Recognition of a NucS N-terminal PH-like domain by a minibinder

A protein surface that mixes hydrocarbon with charge poses a double problem: a partner must cover the nonpolar patches without stranding polar groups away from water. This site, on the endonuclease NucS N-terminal PH-like domain-containing protein from Actinomycetes, was such a surface, with leucines, histidines and charged residues spread over strands and loops. All structures and binding effects described here came from computational prediction, not from laboratory measurement.

Target sequence: MRLVIAQCTVDYVGRLTAHLPSARRLLLFKADGSVSVHADDRAYKPLNWMSPPCWLTEESGPQSPVWVVTNKSGEQLRITVEEIEHDSSHELGVDPDW

Starting binder sequence: PSDEELDRAIERILDEMGIEVKNPGYKRFFLEIVRLMMRLVKSGLLGKSAFMWLMQELFGLSPKKAEELYYRGMDAYDELEAQ

Computed backbone of the complex, before any changes:
């Protein structure tokens, strides 16, 4: 699991296109390939445009790296990362029992 | 406050809330995430709504339990800072 708090823009490209302007956002990347993107750090409801499983790749942008989340359908969620304020990875280990 | 102080405070809060984590590896993961989230909230990088969402999404806490953990955690953090 990877948890990121970053100043970023978000562009969705798939069944339609959508753009979220620059804001501080919470990004959650889970081991099962699910991805959650929040409108900002105060929003409870995540943006769920992408059907899992998803995978993350990085591209170079003109001024900032672009994190590209792609699913099996070829839809893309493009996150232009302007500033990372927190980025940590956490593992549950091998025991799935809670 | 130190990581150890926060972890002990979180363990006390879980006990008072009746939340038992039997698996030691999962308990360590839970404490790590809650400690991190408490620090992020206190630094202004994380809000209450995002804290509660993470507790529900990652650990399956009810909204009521997530909110209780948030407030008890913030109170404990403030007490430790005042020492």
């Amino acid at each position: 699991m990877r948890l990121v708090i970053a100043q970023c823009t978000v562009d969705y490209v798939g069944r339609l296109t959508a753009h979220l302007p620059s804001a501080r956002r919470l990004l959650l990347f889970k081991a099962d390939g699910s991805v959650s993107v929040h409108a900002d750090d105060r929003a409870y409801k995540p943006l769920n445009w992408m059907s899992p499983p998803c995978w993350l790749t990085e591209e170079s942008g003109p001024q900032s790296p672009v994190w590209v989340v792609t699913n099996k359908s070829g839809e893309q969620l493009r996150i232009t990362v302007e500033e990372i304020e927190h980025d940590s990875s956490h593992e549950l280990g091998v025991d799935p029992d809670w | 406050p130190s990581d150890e102080e926060l972890d002990r405070a979180i363990e006390r809060i879980l006990d008072e809330m009746g939340i038992e984590v039997k698996n030691p590896g999962y308990k360590r993961f839970f404490l790590e995430i809650v400690r991190l989230m408490m620090r992020l909230v206190k630094s202004g990088l994380l809000g209450k709504s995002a804290f509660m969402w993470l507790m529900q999404e990652l650990f399956g806490l009810s909204p009521k339990k997530a909110e209780e953990l948030y407030y008890r955690g913030m109170d404990a953090y403030d007490e430790l800072e005042a020492q």

The 83-residue binder met the target mainly through its second and third helices and nearby loops. All mutations were made in the binder. Each mutant was built from and compared with the parent, the best design up to that point, and was discarded unless it improved on it.

L54W enlarged a leucine in helix 3 that rested on target L3 and L26. The predicted verdict was a loss. No reliable bound arrangement emerged, suggesting that the indole was too bulky for the space over these strand leucines.

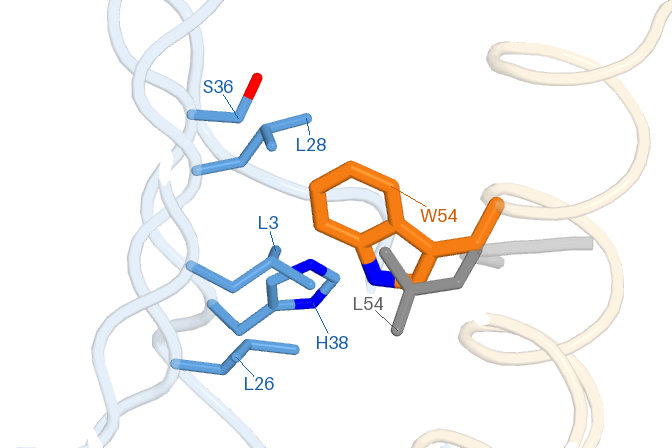
L54W is shown near target L3, L26 and L28, with the old side chain gray, the new one orange and target residues blue. The close-ups each come from a single predicted structure, whose polar contacts are dashed; the text goes by what most predictions agree on, which may be fewer bonds.

V21I+L61F changed two loop residues, neither in steady contact with the target. The pair was annotated as affinity-enhancing in the model and became the parent. Neither new residue made steady contact, and binder N23 lost its hydrogen bond to target D95, so the contacts did not explain the gain.

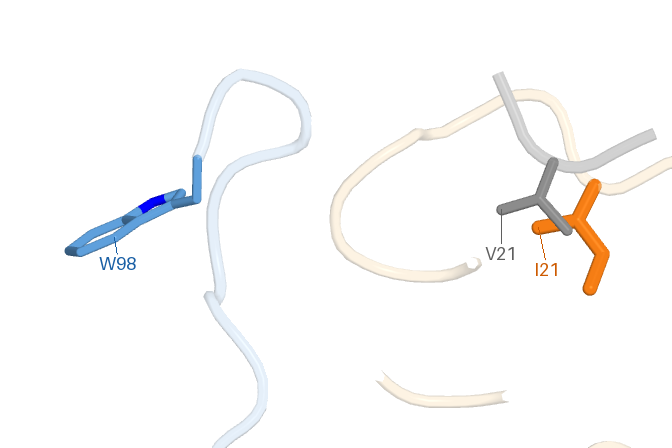
V21I is shown with target W98.

F29M replaced a ring in helix 2 that lay against target M1, H90, E91 and L92. The bottom line was poorer predicted binding. Methionine kept only L92, and binder E32 lost its hold on target H90. The flexible chain probably covered this patch less well, although binder F30 now reached target W98.

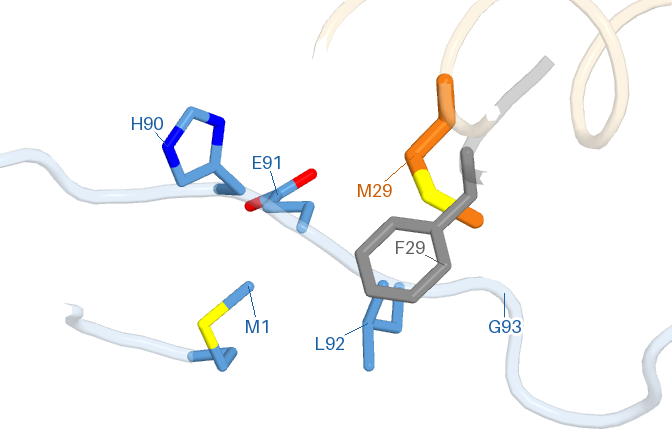
F29M is shown with target M1, H90, E91 and L92.

E32Q+A50F altered a glutamate hydrogen-bonded to target H90 and an alanine that grazed target L26 and H38. The computed verdict was a large loss. The mutant could not be placed with confidence. Crowding at position 50 or a weaker bond from the neutral amide could have been responsible.

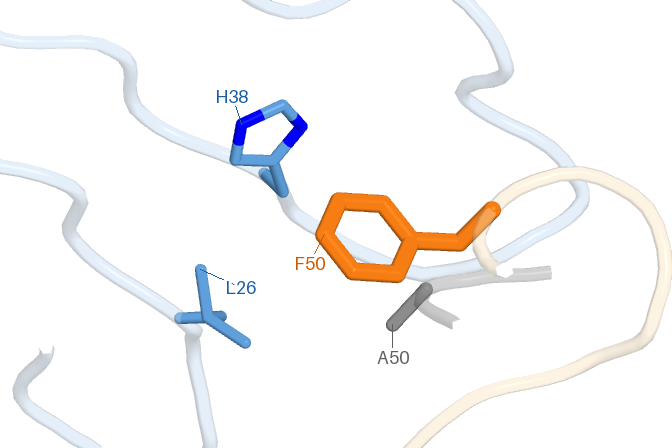
A50F is shown with target L26 and H38.

L40Q+L45D changed two leucines, the first lying on target I5 and H86, the second on target E85. The predicted annotation was strongly affinity-reducing. No dependable complex was obtained. Both mutations removed nonpolar surface, and the aspartate may also have been repelled by E85, but their effects were not separated.

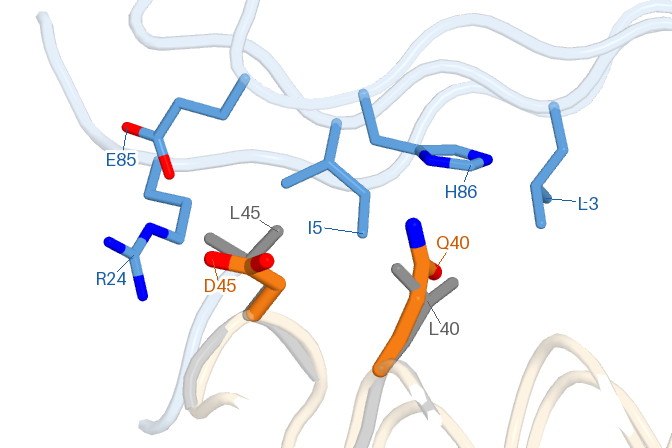
L40Q+L45D is laid onto the parent's pose, with target I5, R24, E85 and H86.

F29E+I33Y replaced the phenylalanine on target M1 and H90 through L92, along with an isoleucine touching target M1 and H90. Binding was predicted to be much poorer. The binder's position became uncertain, perhaps because a new carboxylate faced target E91 or because tyrosine overfilled the isoleucine's place.

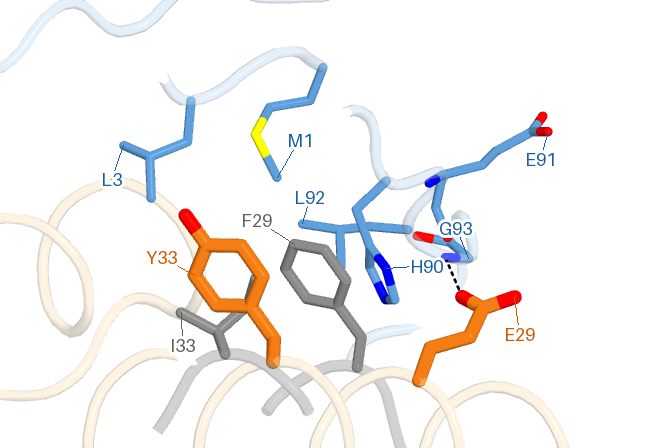
F29E+I33Y is shown with target M1, H90, E91 and L92.

W53S removed an indole in helix 3 that spanned target L26, L28, S36, H38 and P46. The modelled verdict was a loss. Serine only brushed H38. Binder G47 and E57 found hydrogen bonds to target D40 and S36, respectively, but these apparently did not make up for the broad packing surface.

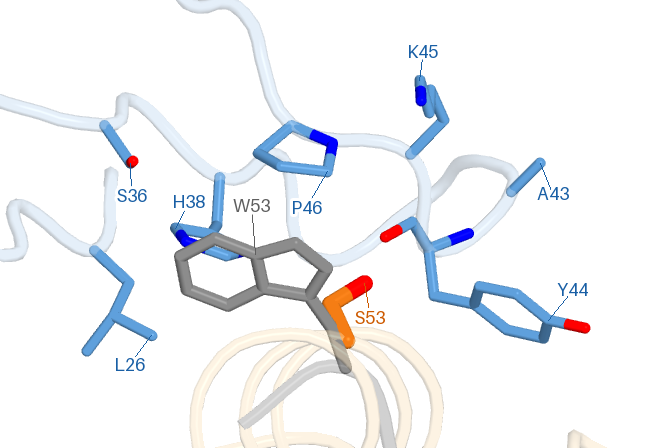
W53S is shown with target L26, S36, H38 and P46.

S49A+W53I changed the same tryptophan and a serine hydrogen-bonded to target H38. The model marked the pair as strongly affinity-reducing. It found no convincing bound geometry. Alanine could not make the serine's bond, and branched isoleucine was probably a poor substitute for a flat ring, hydrophobic though it was.

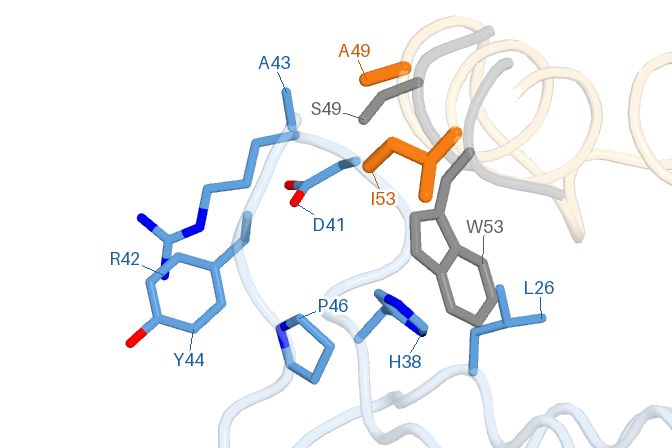
S49A+W53I is shown with target L26, H38, Y44 and P46.

E57W replaced a glutamate that formed a salt bridge with target K30. The bottom line was much poorer expected binding. No trustworthy placement remained. The mutation removed a complementary charge and put a large ring at a partly polar spot, and either might have disrupted the fit.

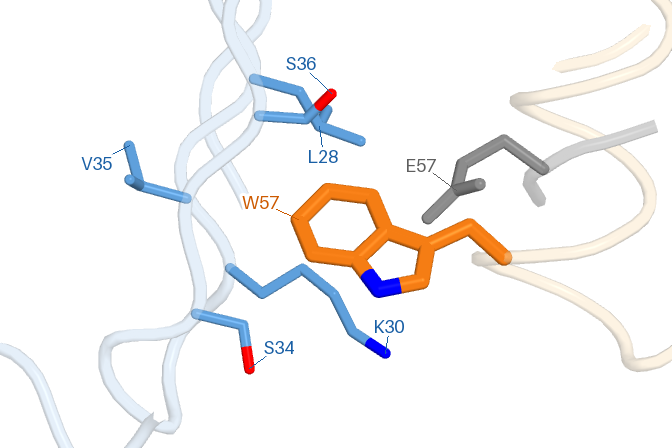
E57W is shown with target L28, K30 and S36.

L58D exchanged a leucine that sat on target M1 and L28. The predicted verdict was a heavy loss. The complex was no longer well defined, plausibly because a carboxylate gives up its water at great cost against nonpolar side chains.

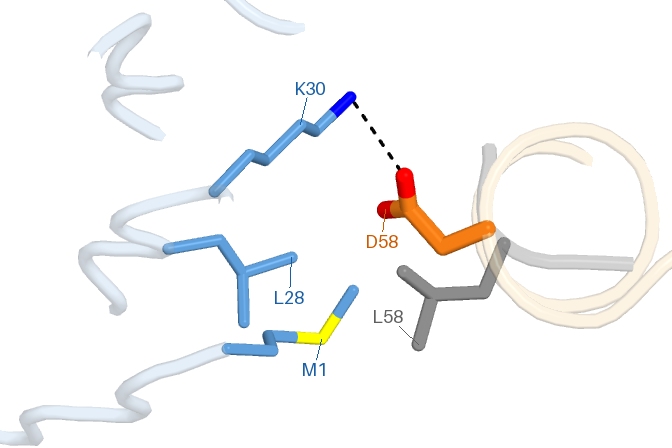
L58D is shown with target M1, L28 and K30.

L40F put a ring in place of the leucine on target I5 and H86. It was annotated as affinity-enhancing in the prediction and was carried forward. Phenylalanine kept both partners, while binder L45 gained packing on target I5 and R24 and a backbone hydrogen bond to R24. The larger residue seemed to seat the adjoining loop better, although binder W53 slipped off target L28 and P46.

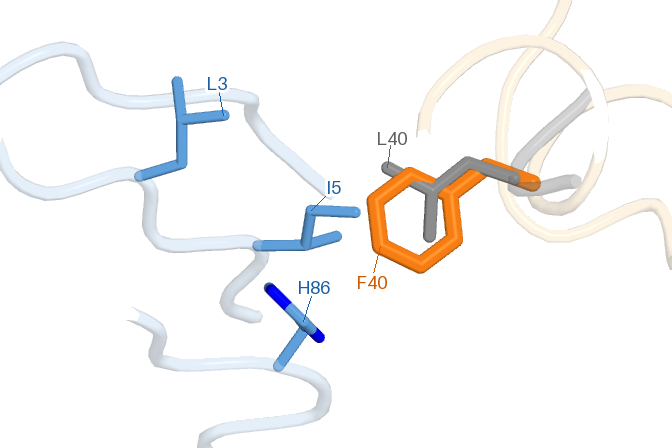
L40F is shown with target L3, I5 and H86.

A50N lengthened the alanine that lightly touched target L26 and H38. Computed binding was much poorer. Asparagine formed a hydrogen bond to H38, but binder S49 lost its own bond to that histidine, and binder L45 no longer packed on target R24. The new bond seemed merely to displace an existing one, at a position with little spare room.

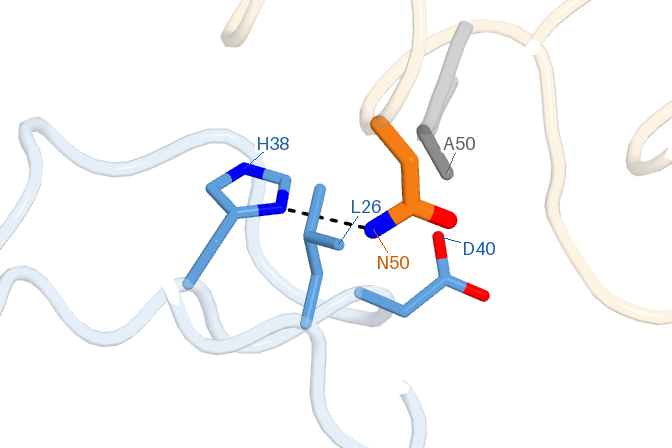
A50N is shown with target L26, H38 and D40.

E20F+F40L changed a loop glutamate with no steady target contact and reverted the phenylalanine on target I5 and H86. The verdict from the model was a loss. Binder F20 only skimmed target W98. Leucine kept both partners, but binder L45 gave up the contacts it had gained with L40F, supporting the inference that the ring helped position that loop.

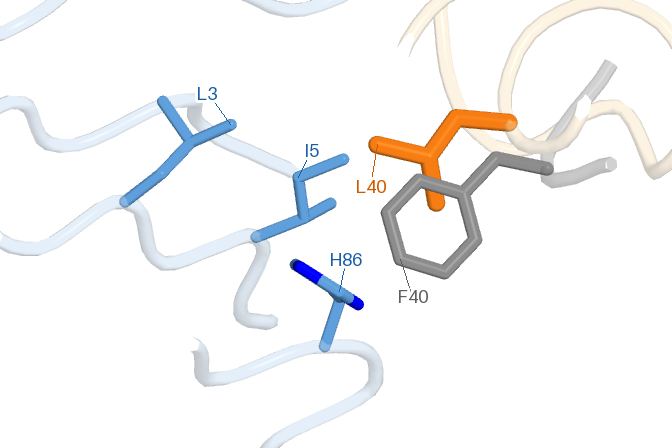
F40L is shown with target L3, I5 and H86.

F30K+A50N combined a change at a phenylalanine lacking steady target contact with one at the alanine beside target L26 and H38. The computed annotation was strongly affinity-reducing. The lysine found no steady partner, and the asparagine, now also touching target D40, again took H38 from binder S49. Since A50N had done badly alone, the result said little about F30K.

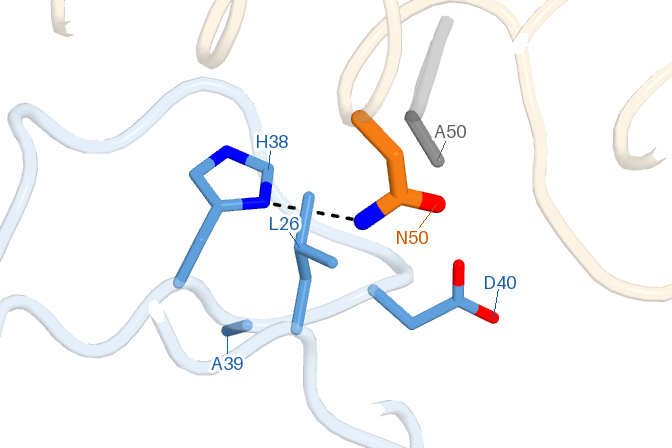
A50N is shown with target L26, H38 and D40.

F29N+K65E replaced the ring on target M1 and H90 through L92, and reversed a charge in helix 4 that had no steady target contact. The bottom line was far poorer predicted binding. Asparagine bonded to the backbone of target E91, while E65 remained unengaged. Binder E32, L45 and S49 all lost hydrogen bonds, so the new bond apparently fell short of repaying what was lost.

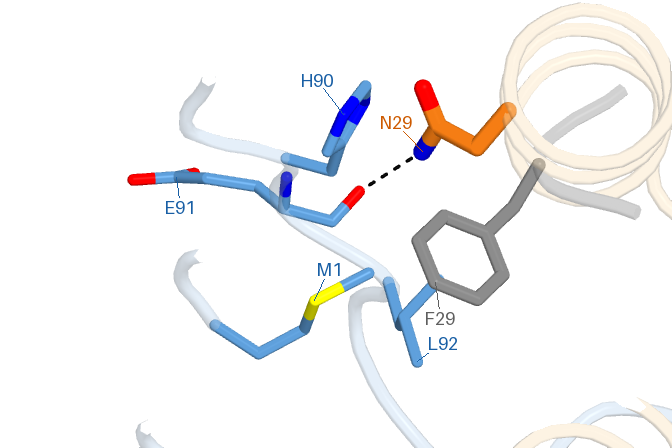
F29N is shown with target M1, H90, E91 and L92.

F29N+F30K changed adjacent phenylalanines, the first covering that same patch and the second without a steady partner. The predicted verdict was a large gain, and the mutant became the parent. Binder N29 again bonded to the backbone of target E91, and binder K30 now bonded to the backbone of target P96 and D97 while packing on P96 and W98. Binder L14 and K22 also engaged target W98, although the salt bridge from binder E57 was lost.

Lysine suits such a spot, since its hydrocarbon stem can lie against rings while its amine donates to backbone carbonyls. Removing both phenylalanines may have made room for the target's C-terminal tail. Each mutation had appeared in a poor mutant with a different companion, so cooperation was plausible, but neither was tested alone.

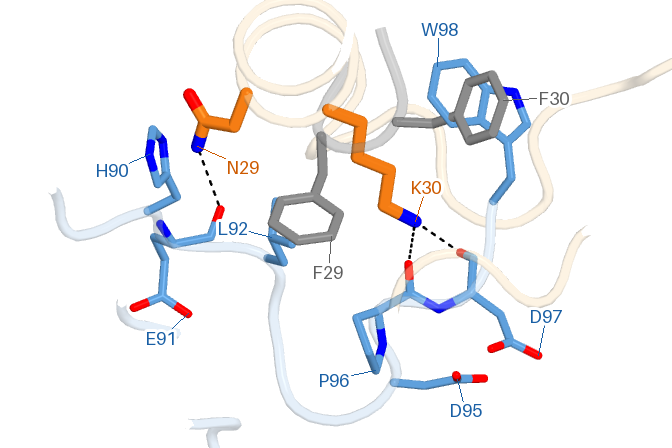
F29N+F30K is shown with target E91, P96, D97 and W98.

K30H+F59M altered that lysine and a phenylalanine that packed on target W98 and shared a backbone hydrogen bond with it. The pair was labelled strongly affinity-reducing by the prediction. Histidine touched only target L92, methionine made no steady contact, and binder K22 and L31 lost interactions with W98. The tail appeared to have been released, through either mutation or both.

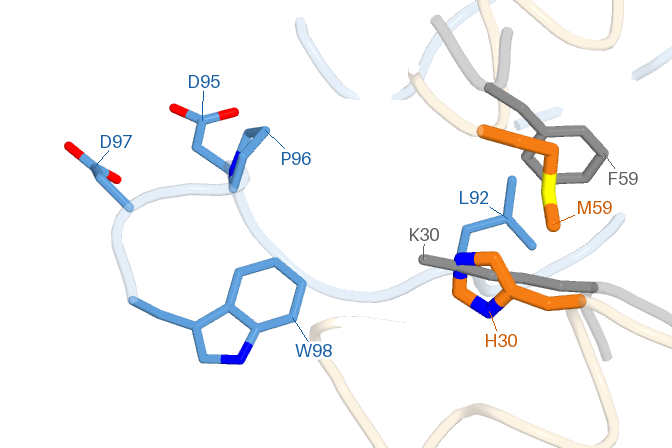
K30H+F59M is shown with target L92, P96, D97 and W98.

I21R+L31M changed two aliphatic residues that both rested on target W98. The bottom line was poorer modelled binding. Both replacements still touched the indole, and binder N23 gained bonds to target D95 and W98, but binder K22 stopped packing on W98 and binder E32 lost its bond to target H90. The more flexible chains may have enclosed the ring less snugly, though the contacts gave no clear answer.

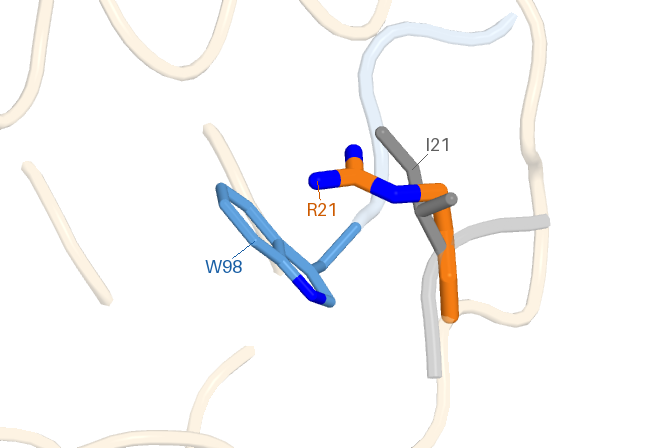
I21R is shown with target W98.

The best design overall was the F29N+F30K mutant, which carried V21I+F29N+F30K+L40F+L61F relative to the start. It was predicted to bind far better than the starting design, with a confidently modelled interface.

Final binder sequence: PSDEELDRAIERILDEMGIEIKNPGYKRNKLEIVRLMMRFVKSGLLGKSAFMWLMQELFGFSPKKAEELYYRGMDAYDELEAQ

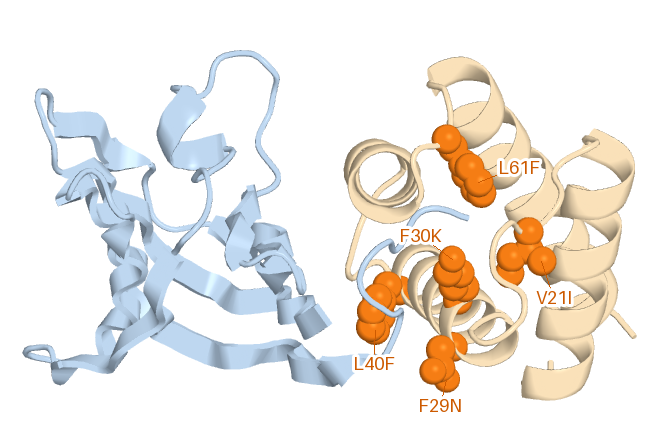
The final complex is shown with the target pale blue, the binder pale orange and side chains differing from the start as orange spheres.

Taken together, the predictions favored nonpolar cover for the target's strands: a broad ring at binder position 53 over target L26, L28 and H38, and leucines at 54 and 58 against target L3, L28 and M1. They preferred phenylalanine at 40 on target I5 and H86, with binder L45 alongside. Alanine was favored at 50, leaving binder S49 bonded to target H38, and the best design kept binder E32 on target H90 and binder E57 on target S36.

At the target's tail, the predictions favored asparagine at binder position 29 together with lysine at 30, both bonding to backbone. Target W98 was then enclosed by largely nonpolar binder residues, including L14, I19, I21, L31, V34, F59 and F61. The predictions argued against tryptophan at 54 or 57, a buried charge at 58, a smaller residue at 53, a larger one at 50, and new hydrogen bonds that merely displaced existing ones.